The target was a VapC family toxin from Cyanophyceae, the toxic half of a type II toxin-antitoxin system, and the sequence used may be just one domain of it. The site was a surface of helices and connecting loops, with a hydrophobic patch bordered by charged and polar side chains.

Here is the target's sequence: MTQTRLFLDTNVLVYAHDASSQHHDTSAALLSAIFAREFSGVIAEQNLFELYRILTNPIAMKNKPLTAEEAKALIETVYLGGVFQVVYLTQPILHQAFSLAVQRNIIVAGAINIGSRQVV

And here is the starting design, a 76-residue minibinder: MKSLREELAEFIRKKAEENPNFSVSIREVEEDGKTSYLIIFKVKKPNGGVIESPSLADDLEEAFRIIKKNLETFGV

Computed backbone of the complex, before any changes:
Amino acid sequence: MTQTRLFLDTNVLVYAHDASSQHHDTSAALLSAIFAREFSGVIAEQNLFELYRILTNPIAMKNKPLTAEEAKALIETVYLGGVFQVVYLTQPILHQAFSLAVQRNIIVAGAINIGSRQVV
Amino acid sequence: MKSLREELAEFIRKKAEENPNFSVSIREVEEDGKTSYLIIFKVKKPNGGVIESPSLADDLEEAFRIIKKNLETFGV
Repeated sequence: MTQTRLFLDTNVLVYAHDASSQHHDTSAALLSAIFAREFSGVIAEQNLFELYRILTNPIAMKNKPLTAEEAKALIETVYLGGVFQVVYLTQPILHQAFSLAVQRNIIVAGAINIGSRQVV
Repeated sequence: MKSLREELAEFIRKKAEENPNFSVSIREVEEDGKTSYLIIFKVKKPNGGVIESPSLADDLEEAFRIIKKNLETFGV
């Protein structure tokens, strides 16, 4: 109970790493606050796959993508180094995500993020 | 003989002088009486992209390793 838990969406992560983004300052400050132990950072496993895809995609990165090796190293260092709690997809999360997608008429990626927050 | 703190500072300074597309800042972070090191690594890639990555090291030896790994990854 010493720290607020922050569940970060993939877009926030992309902005935090891309210093050219207009949303960079806000997103990078949030990420830095998590590394400074001011907040507890939580992300879903899916967010990391989405992040890798976006960071290596020339269209998404306006022709300035990371290489596969750069994206791998960034994700391993920043998100798999012990600072973040990573929520892995489990069968209960999947069942809940598909139910939410049907109930709220939203795409599965959004439903997975909501379901991950409910089990953490 | 130099301390590890002085050695790391000199290493960063020399790398920054050699390569204008790179910067590192290190800040001490305390929680429950324990000191960790918040590292902000920033690099401008040849394609013009500017990438920023935070890291948290438990001690200066780990900080040194993380910085060296980042430099190697981004070709600095």

All the structures and binding effects you will meet were computed, and none was measured. The binder faced the target with three strands, a loop and its second helix. Each mutant was made from the best design so far, which I'll call the working design, and compared with it. Mutations always refer to the binder.

We begin with L38→K + K42→Y + K45→T + P54→A. L38 had rested on target F35, and P54 against target L31, F35 and V78. K42 only grazed target A19, while K45 made a salt bridge to target E70 and a hydrogen bond to the backbone of target P65. The predicted effect was strongly negative, and no reliable pose emerged. Putting a charge beside a hydrophobic patch, shrinking the proline and removing a salt bridge could each have hurt, but I can't separate them.

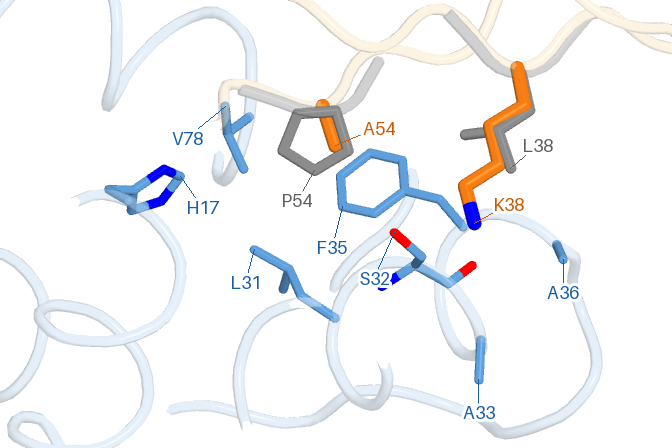
P54→A and L38→K on the earlier pose, near target L31, F35 and V78, with old side chains gray, new ones orange and target residues blue. Only one of the repeated predictions is pictured each time, with dashes for its possible hydrogen bonds; the text follows the consensus of the predictions, so the two can differ.

Next came V29→I, in the first strand, where the valine lay against target A36. Predicted binding was essentially unchanged, so the valine stayed. Isoleucine touched the same alanine, and nearby, binder E31 lost its hydrogen bond to target Q3. The extra carbon apparently found nothing new to cover.

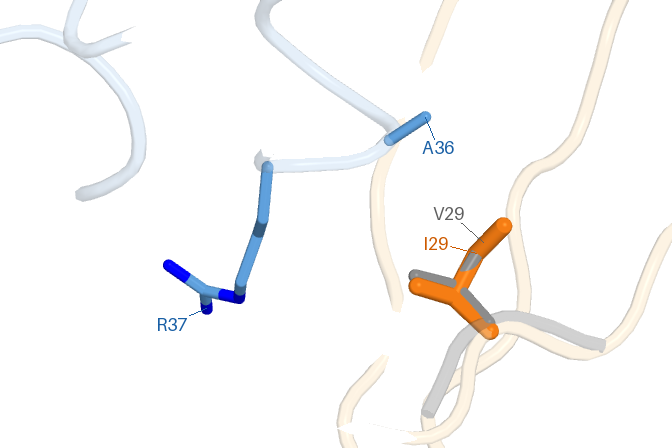
V29→I beside target A36 and R37.

L38→F + N47→H combined the second-strand leucine on target F35 with a loop asparagine, which leaned on target K64 and hydrogen-bonded to the backbone of target P65. By the model, this mutant was far less likely to bind. It had no dependable placement on the target. Either the larger ring at 38 or the loss of the asparagine's amide might have been responsible, and this pair alone couldn't say which.

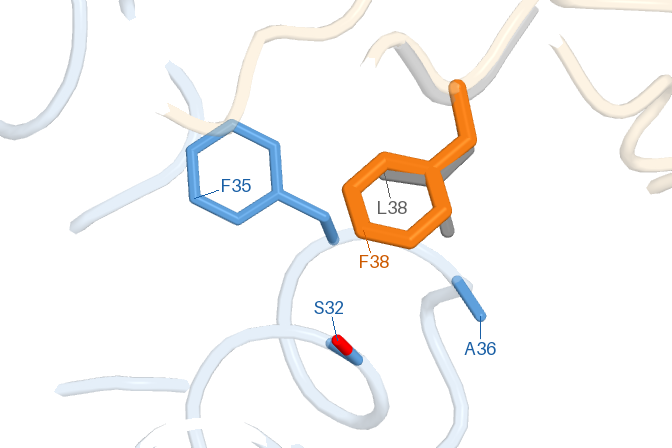
L38→F with target S32, F35 and A36.

In E31→Q + G48→A, the glutamate had formed a salt bridge with target R37 as well as the hydrogen bond to target Q3, and the glycine had just brushed target K64. The pair was predicted to impair binding severely, leaving no trustworthy pose. Glutamine keeps the shape of glutamate but drops its charge, and alanine restricts backbone angles that glycine allows. Either is a plausible cause.

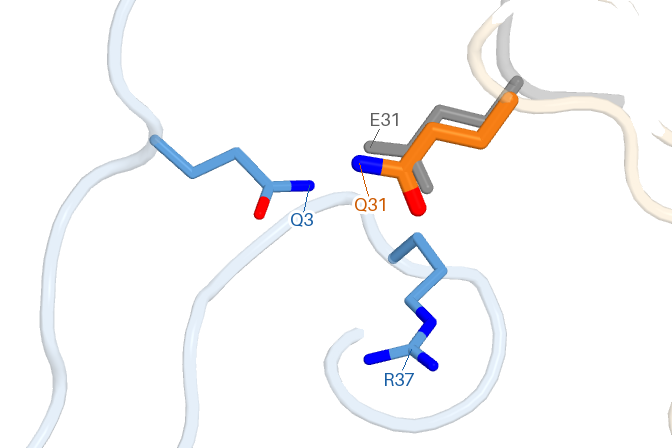
E31→Q next to target Q3 and R37.

Then V50→I, in the third strand. This valine touched target A19, and the two were also hydrogen-bonded backbone to backbone. The mutation was predicted to be tolerated, without a gain, and was not kept. Isoleucine preserved both interactions, as you might expect when the hydrogen bond belongs to the main chain.

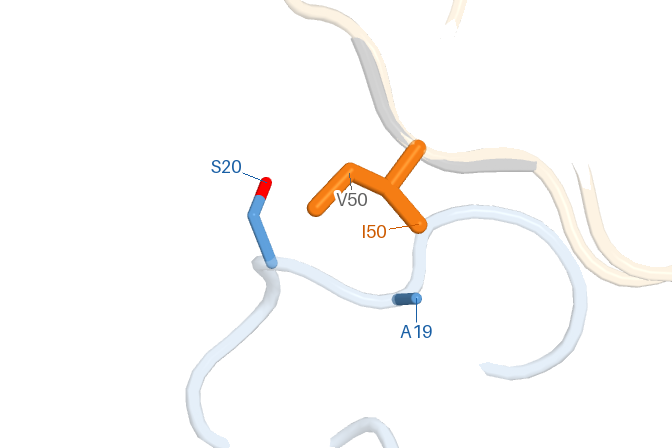
V50→I alongside target A19 and S20.

N47→D + P54→K + T73→I + F74→Q ranged across the interface. N47 had held the target's K64 and P65, and P54 sat in the hydrophobic patch. In the second helix, T73 touched target E70 and A73, and F74 also touched E70. Together these were predicted to destabilize the complex greatly, and the model could not place the binder with confidence. Burying lysine among hydrophobic residues is usually costly, and aspartate cannot donate a hydrogen bond as asparagine does, though neither was tested alone.

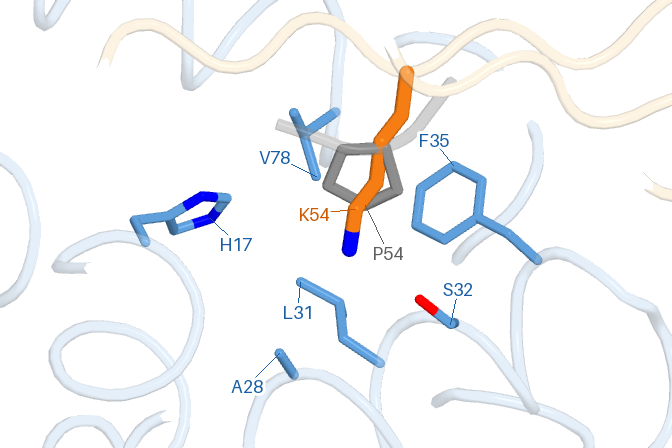
P54→K, overlaid on the earlier pose, among target L31, F35 and V78.

V29→A + K45→A trimmed the valine on target A36 and the lysine that linked target E70 and P65. This was predicted to be highly damaging, again without a reliable pose. Alanine can make neither of the lysine's polar interactions, which makes K45 a suspect, but the smaller side chain at 29 may have mattered too.

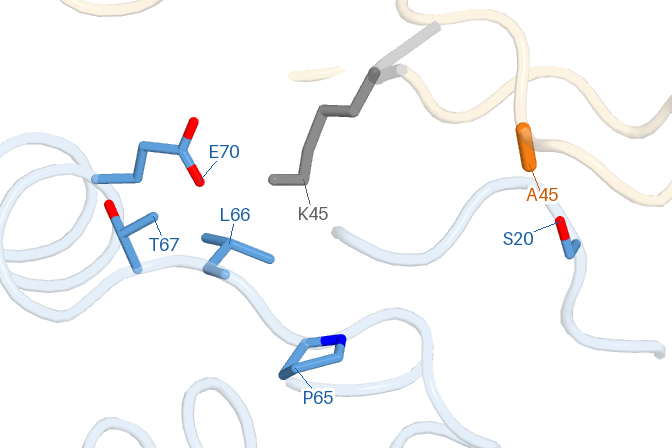
K45→A, overlaid on the earlier pose, near target P65 and E70.

Now consider E52→Q. This third-strand glutamate bonded to target H17 through its backbone, while its side chain lay against target H24 and hydrogen-bonded to it. The predicted effect was neutral, and the glutamate was retained. Glutamine reproduced all of those contacts, and binder S53 picked up a hydrogen bond to target H17. I infer that the negative charge at 52 was dispensable.

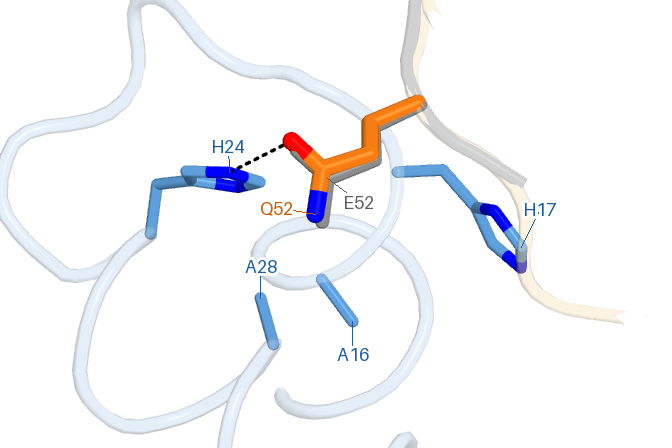
E52→Q with target H17 and H24.

I40→T + E52→A changed that glutamate again, along with an isoleucine that made only slight contact with target S32. The model made binding much less likely. A52 kept the backbone bonds to target H17 but no longer reached H24, and T40 had no consistent contact. Set beside the glutamine result, this suggests that 52 needed a long side chain able to hydrogen-bond, although threonine could also have weakened the binder's own packing.

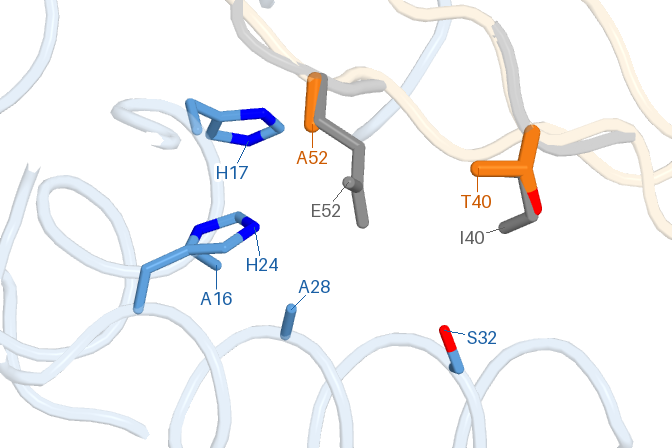
E52→A and I40→T, with target H17, H24 and S32.

With G49→E + I51→L, the glycine had been at the fringe of target K64, and the isoleucine had rested on target L66. The prediction was sharply negative. The binder adopted a different pose, in which E49 formed a salt bridge with target R5 and L51 touched target R5, F7 and R117. Perhaps the third strand fitted its original site less well without the flexible glycine or the beta-branched isoleucine. The new contacts evidently did not compensate.

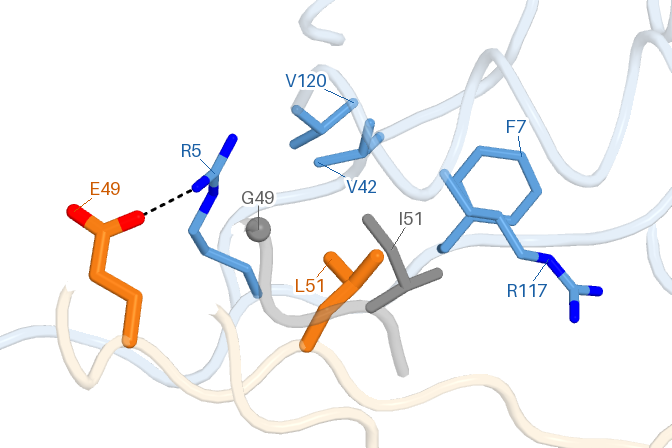
I51→L and G49→E near target R5, F7 and R117, with the old binder laid onto the new pose.

The next mutant was L38→F alone, replacing the leucine on target F35. It was predicted to improve binding, and it became the working design. Phenylalanine spread across target S32, F35 and A36, and binder V29 now reached target R37 too. The broad ring probably covered this stretch of helix more fully. It also pointed to N47→H as the likely problem in the earlier pair.

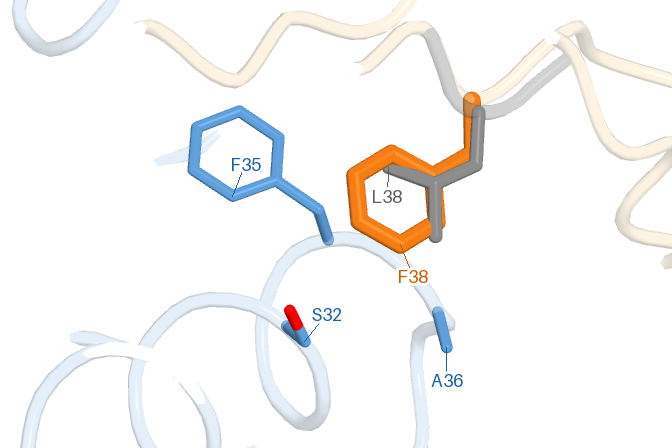
L38→F against target S32, F35 and A36.

From there came R27→Y + V29→A + F38→L + S53→A. R27 had skimmed target A36, V29 had touched A36 and R37, and F38 had spanned S32, F35 and A36. S53 lay loosely near target H17, L74 and V78. The combination was predicted to be very damaging. Y27 and A29 made no lasting contact, and L38 fell back to target F35 alone, although A53 did settle against target L74. Thinner coverage around target A36 is a reasonable explanation, especially as leucine at 38 had already compared poorly with phenylalanine.

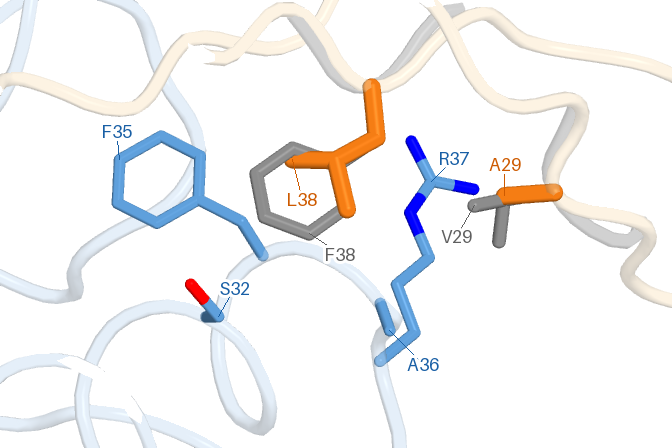
F38→L and V29→A, with target S32, F35, A36 and R37.

In K42→H + G49→N + I66→V + F74→K, the first three residues had only glancing contacts, with target A19, K64 and T77 respectively, while F74 lay on target E70. Binding was predicted to be badly impaired, and no convincing pose remained. The lost aromatic ring may have mattered, or the changes may have disturbed the binder's own fold. The contacts don't settle it.

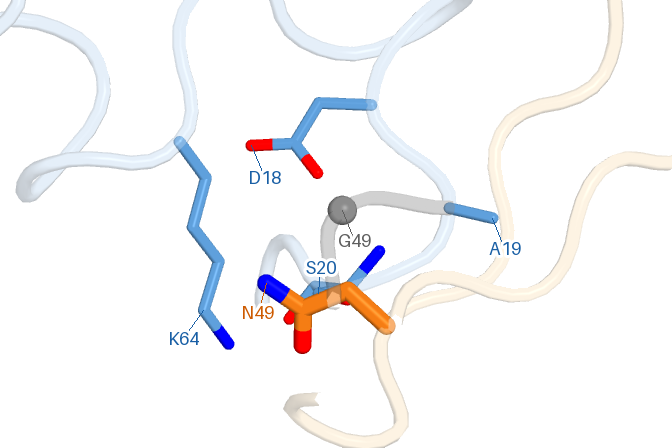
G49→N, overlaid on the earlier pose, near target A19, S20 and K64.

V50→L + S53→I returned to the third strand, to the valine paired with target A19 and the serine loosely facing target H17, L74 and V78. This pair was predicted to stabilize the complex, and both mutations were carried forward. L50 made the same contacts as valine, I53 nestled against target L74, and binder P54 gained contact with target H17. A larger hydrophobic group at 53 plausibly filled space that serine left open, but it was never tried without the leucine.

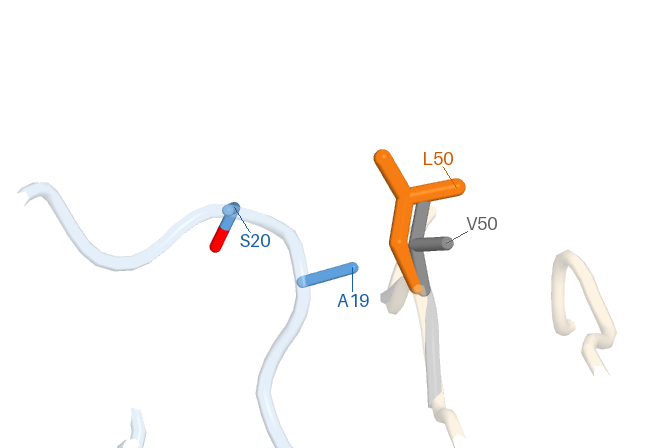
V50→L beside target A19 and S20.

Then N47→E, at the loop asparagine that touched target K64 and bonded to the backbone of P65. By the model, the mutant was much less likely to bind. Glutamate still touched K64, but no salt bridge appeared and the hydrogen bond to P65 was gone. Binder K45 also lost its close packing against target E70. The asparagine's short amide probably supplied a well-placed donor, which fits the poor predictions for the mutants carrying histidine or aspartate here.

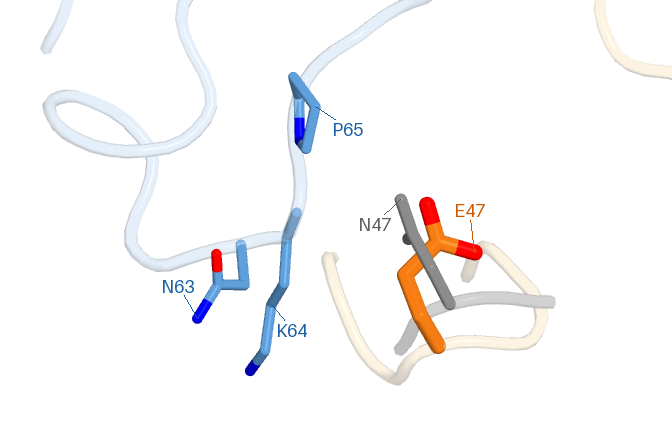
N47→E with target N63, K64 and P65.

In S55→A + D58→K + N70→L + T73→V, S55 had lightly touched target F35 and T77, D58 had no regular contact, N70 had grazed target T77, and T73 had rested on target E70 and A73. The set was predicted to be advantageous and became the working design. V73 extended its contact to target E69, while A55 and L70 remained marginal and K58 still had no steady partner. Less polar side chains near this target helix may have helped, but the contacts changed little, and no single mutation can take the credit.

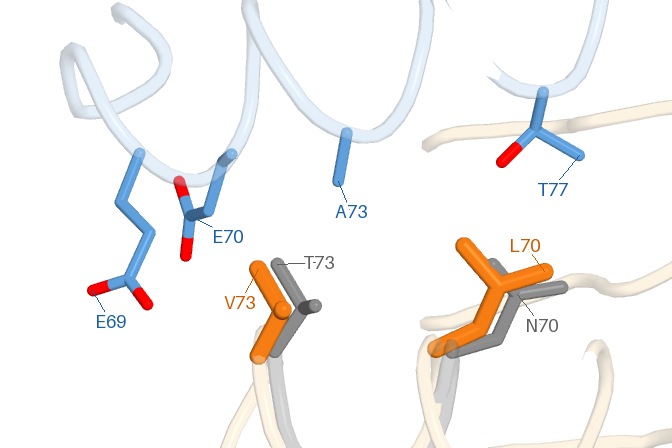
T73→V and N70→L facing target E69, E70, A73 and T77.

That design was the best overall. It carried L38→F + V50→L + S53→I + S55→A + D58→K + N70→L + T73→V, had a confidently modelled interface, and was predicted to bind far better than the start.

Here is its sequence: MKSLREELAEFIRKKAEENPNFSVSIREVEEDGKTSYFIIFKVKKPNGGLIEIPALAKDLEEAFRIIKKLLEVFGV

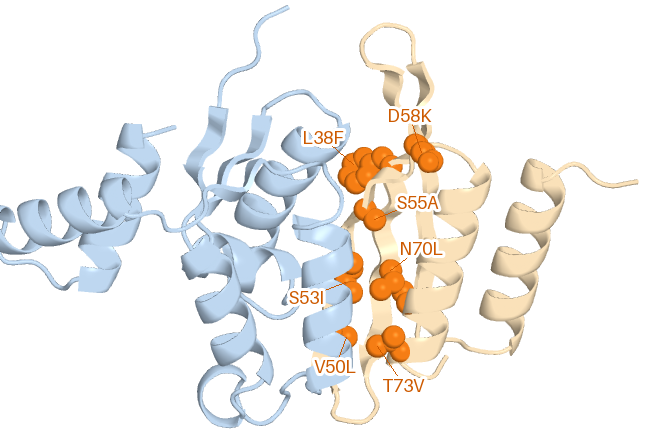
The final complex, with the target pale blue, the binder pale orange and the side chains that differ from the start as orange spheres.

So what did this target want? The predictions favored hydrophobic cover over its helices, most clearly a phenylalanine at binder position 38 on target S32 and F35. Around it, the best design had V29 on target A36 and R37, P54 and L56 at target F35 and its neighbors, I53 on target L74, and V73 and F74 against the helix bearing target E70. The third strand made backbone bonds to target A19 and H17, with valine, isoleucine or leucine accommodated at 50, I51 on target L66, and glutamate or glutamine at 52 reaching target H24.

At the edges, the predictions favored asparagine at binder position 47 for the backbone of target P65, and every improved design retained the salt bridges from binder K45 to target E70 and from binder E31 to target R37. They argued most directly against replacing that asparagine. With less certainty, since these mutations came in groups, they also argued against putting lysine into the hydrophobic patch, shortening binder residues 29, 45 or 52, and replacing the glycines at 48 and 49.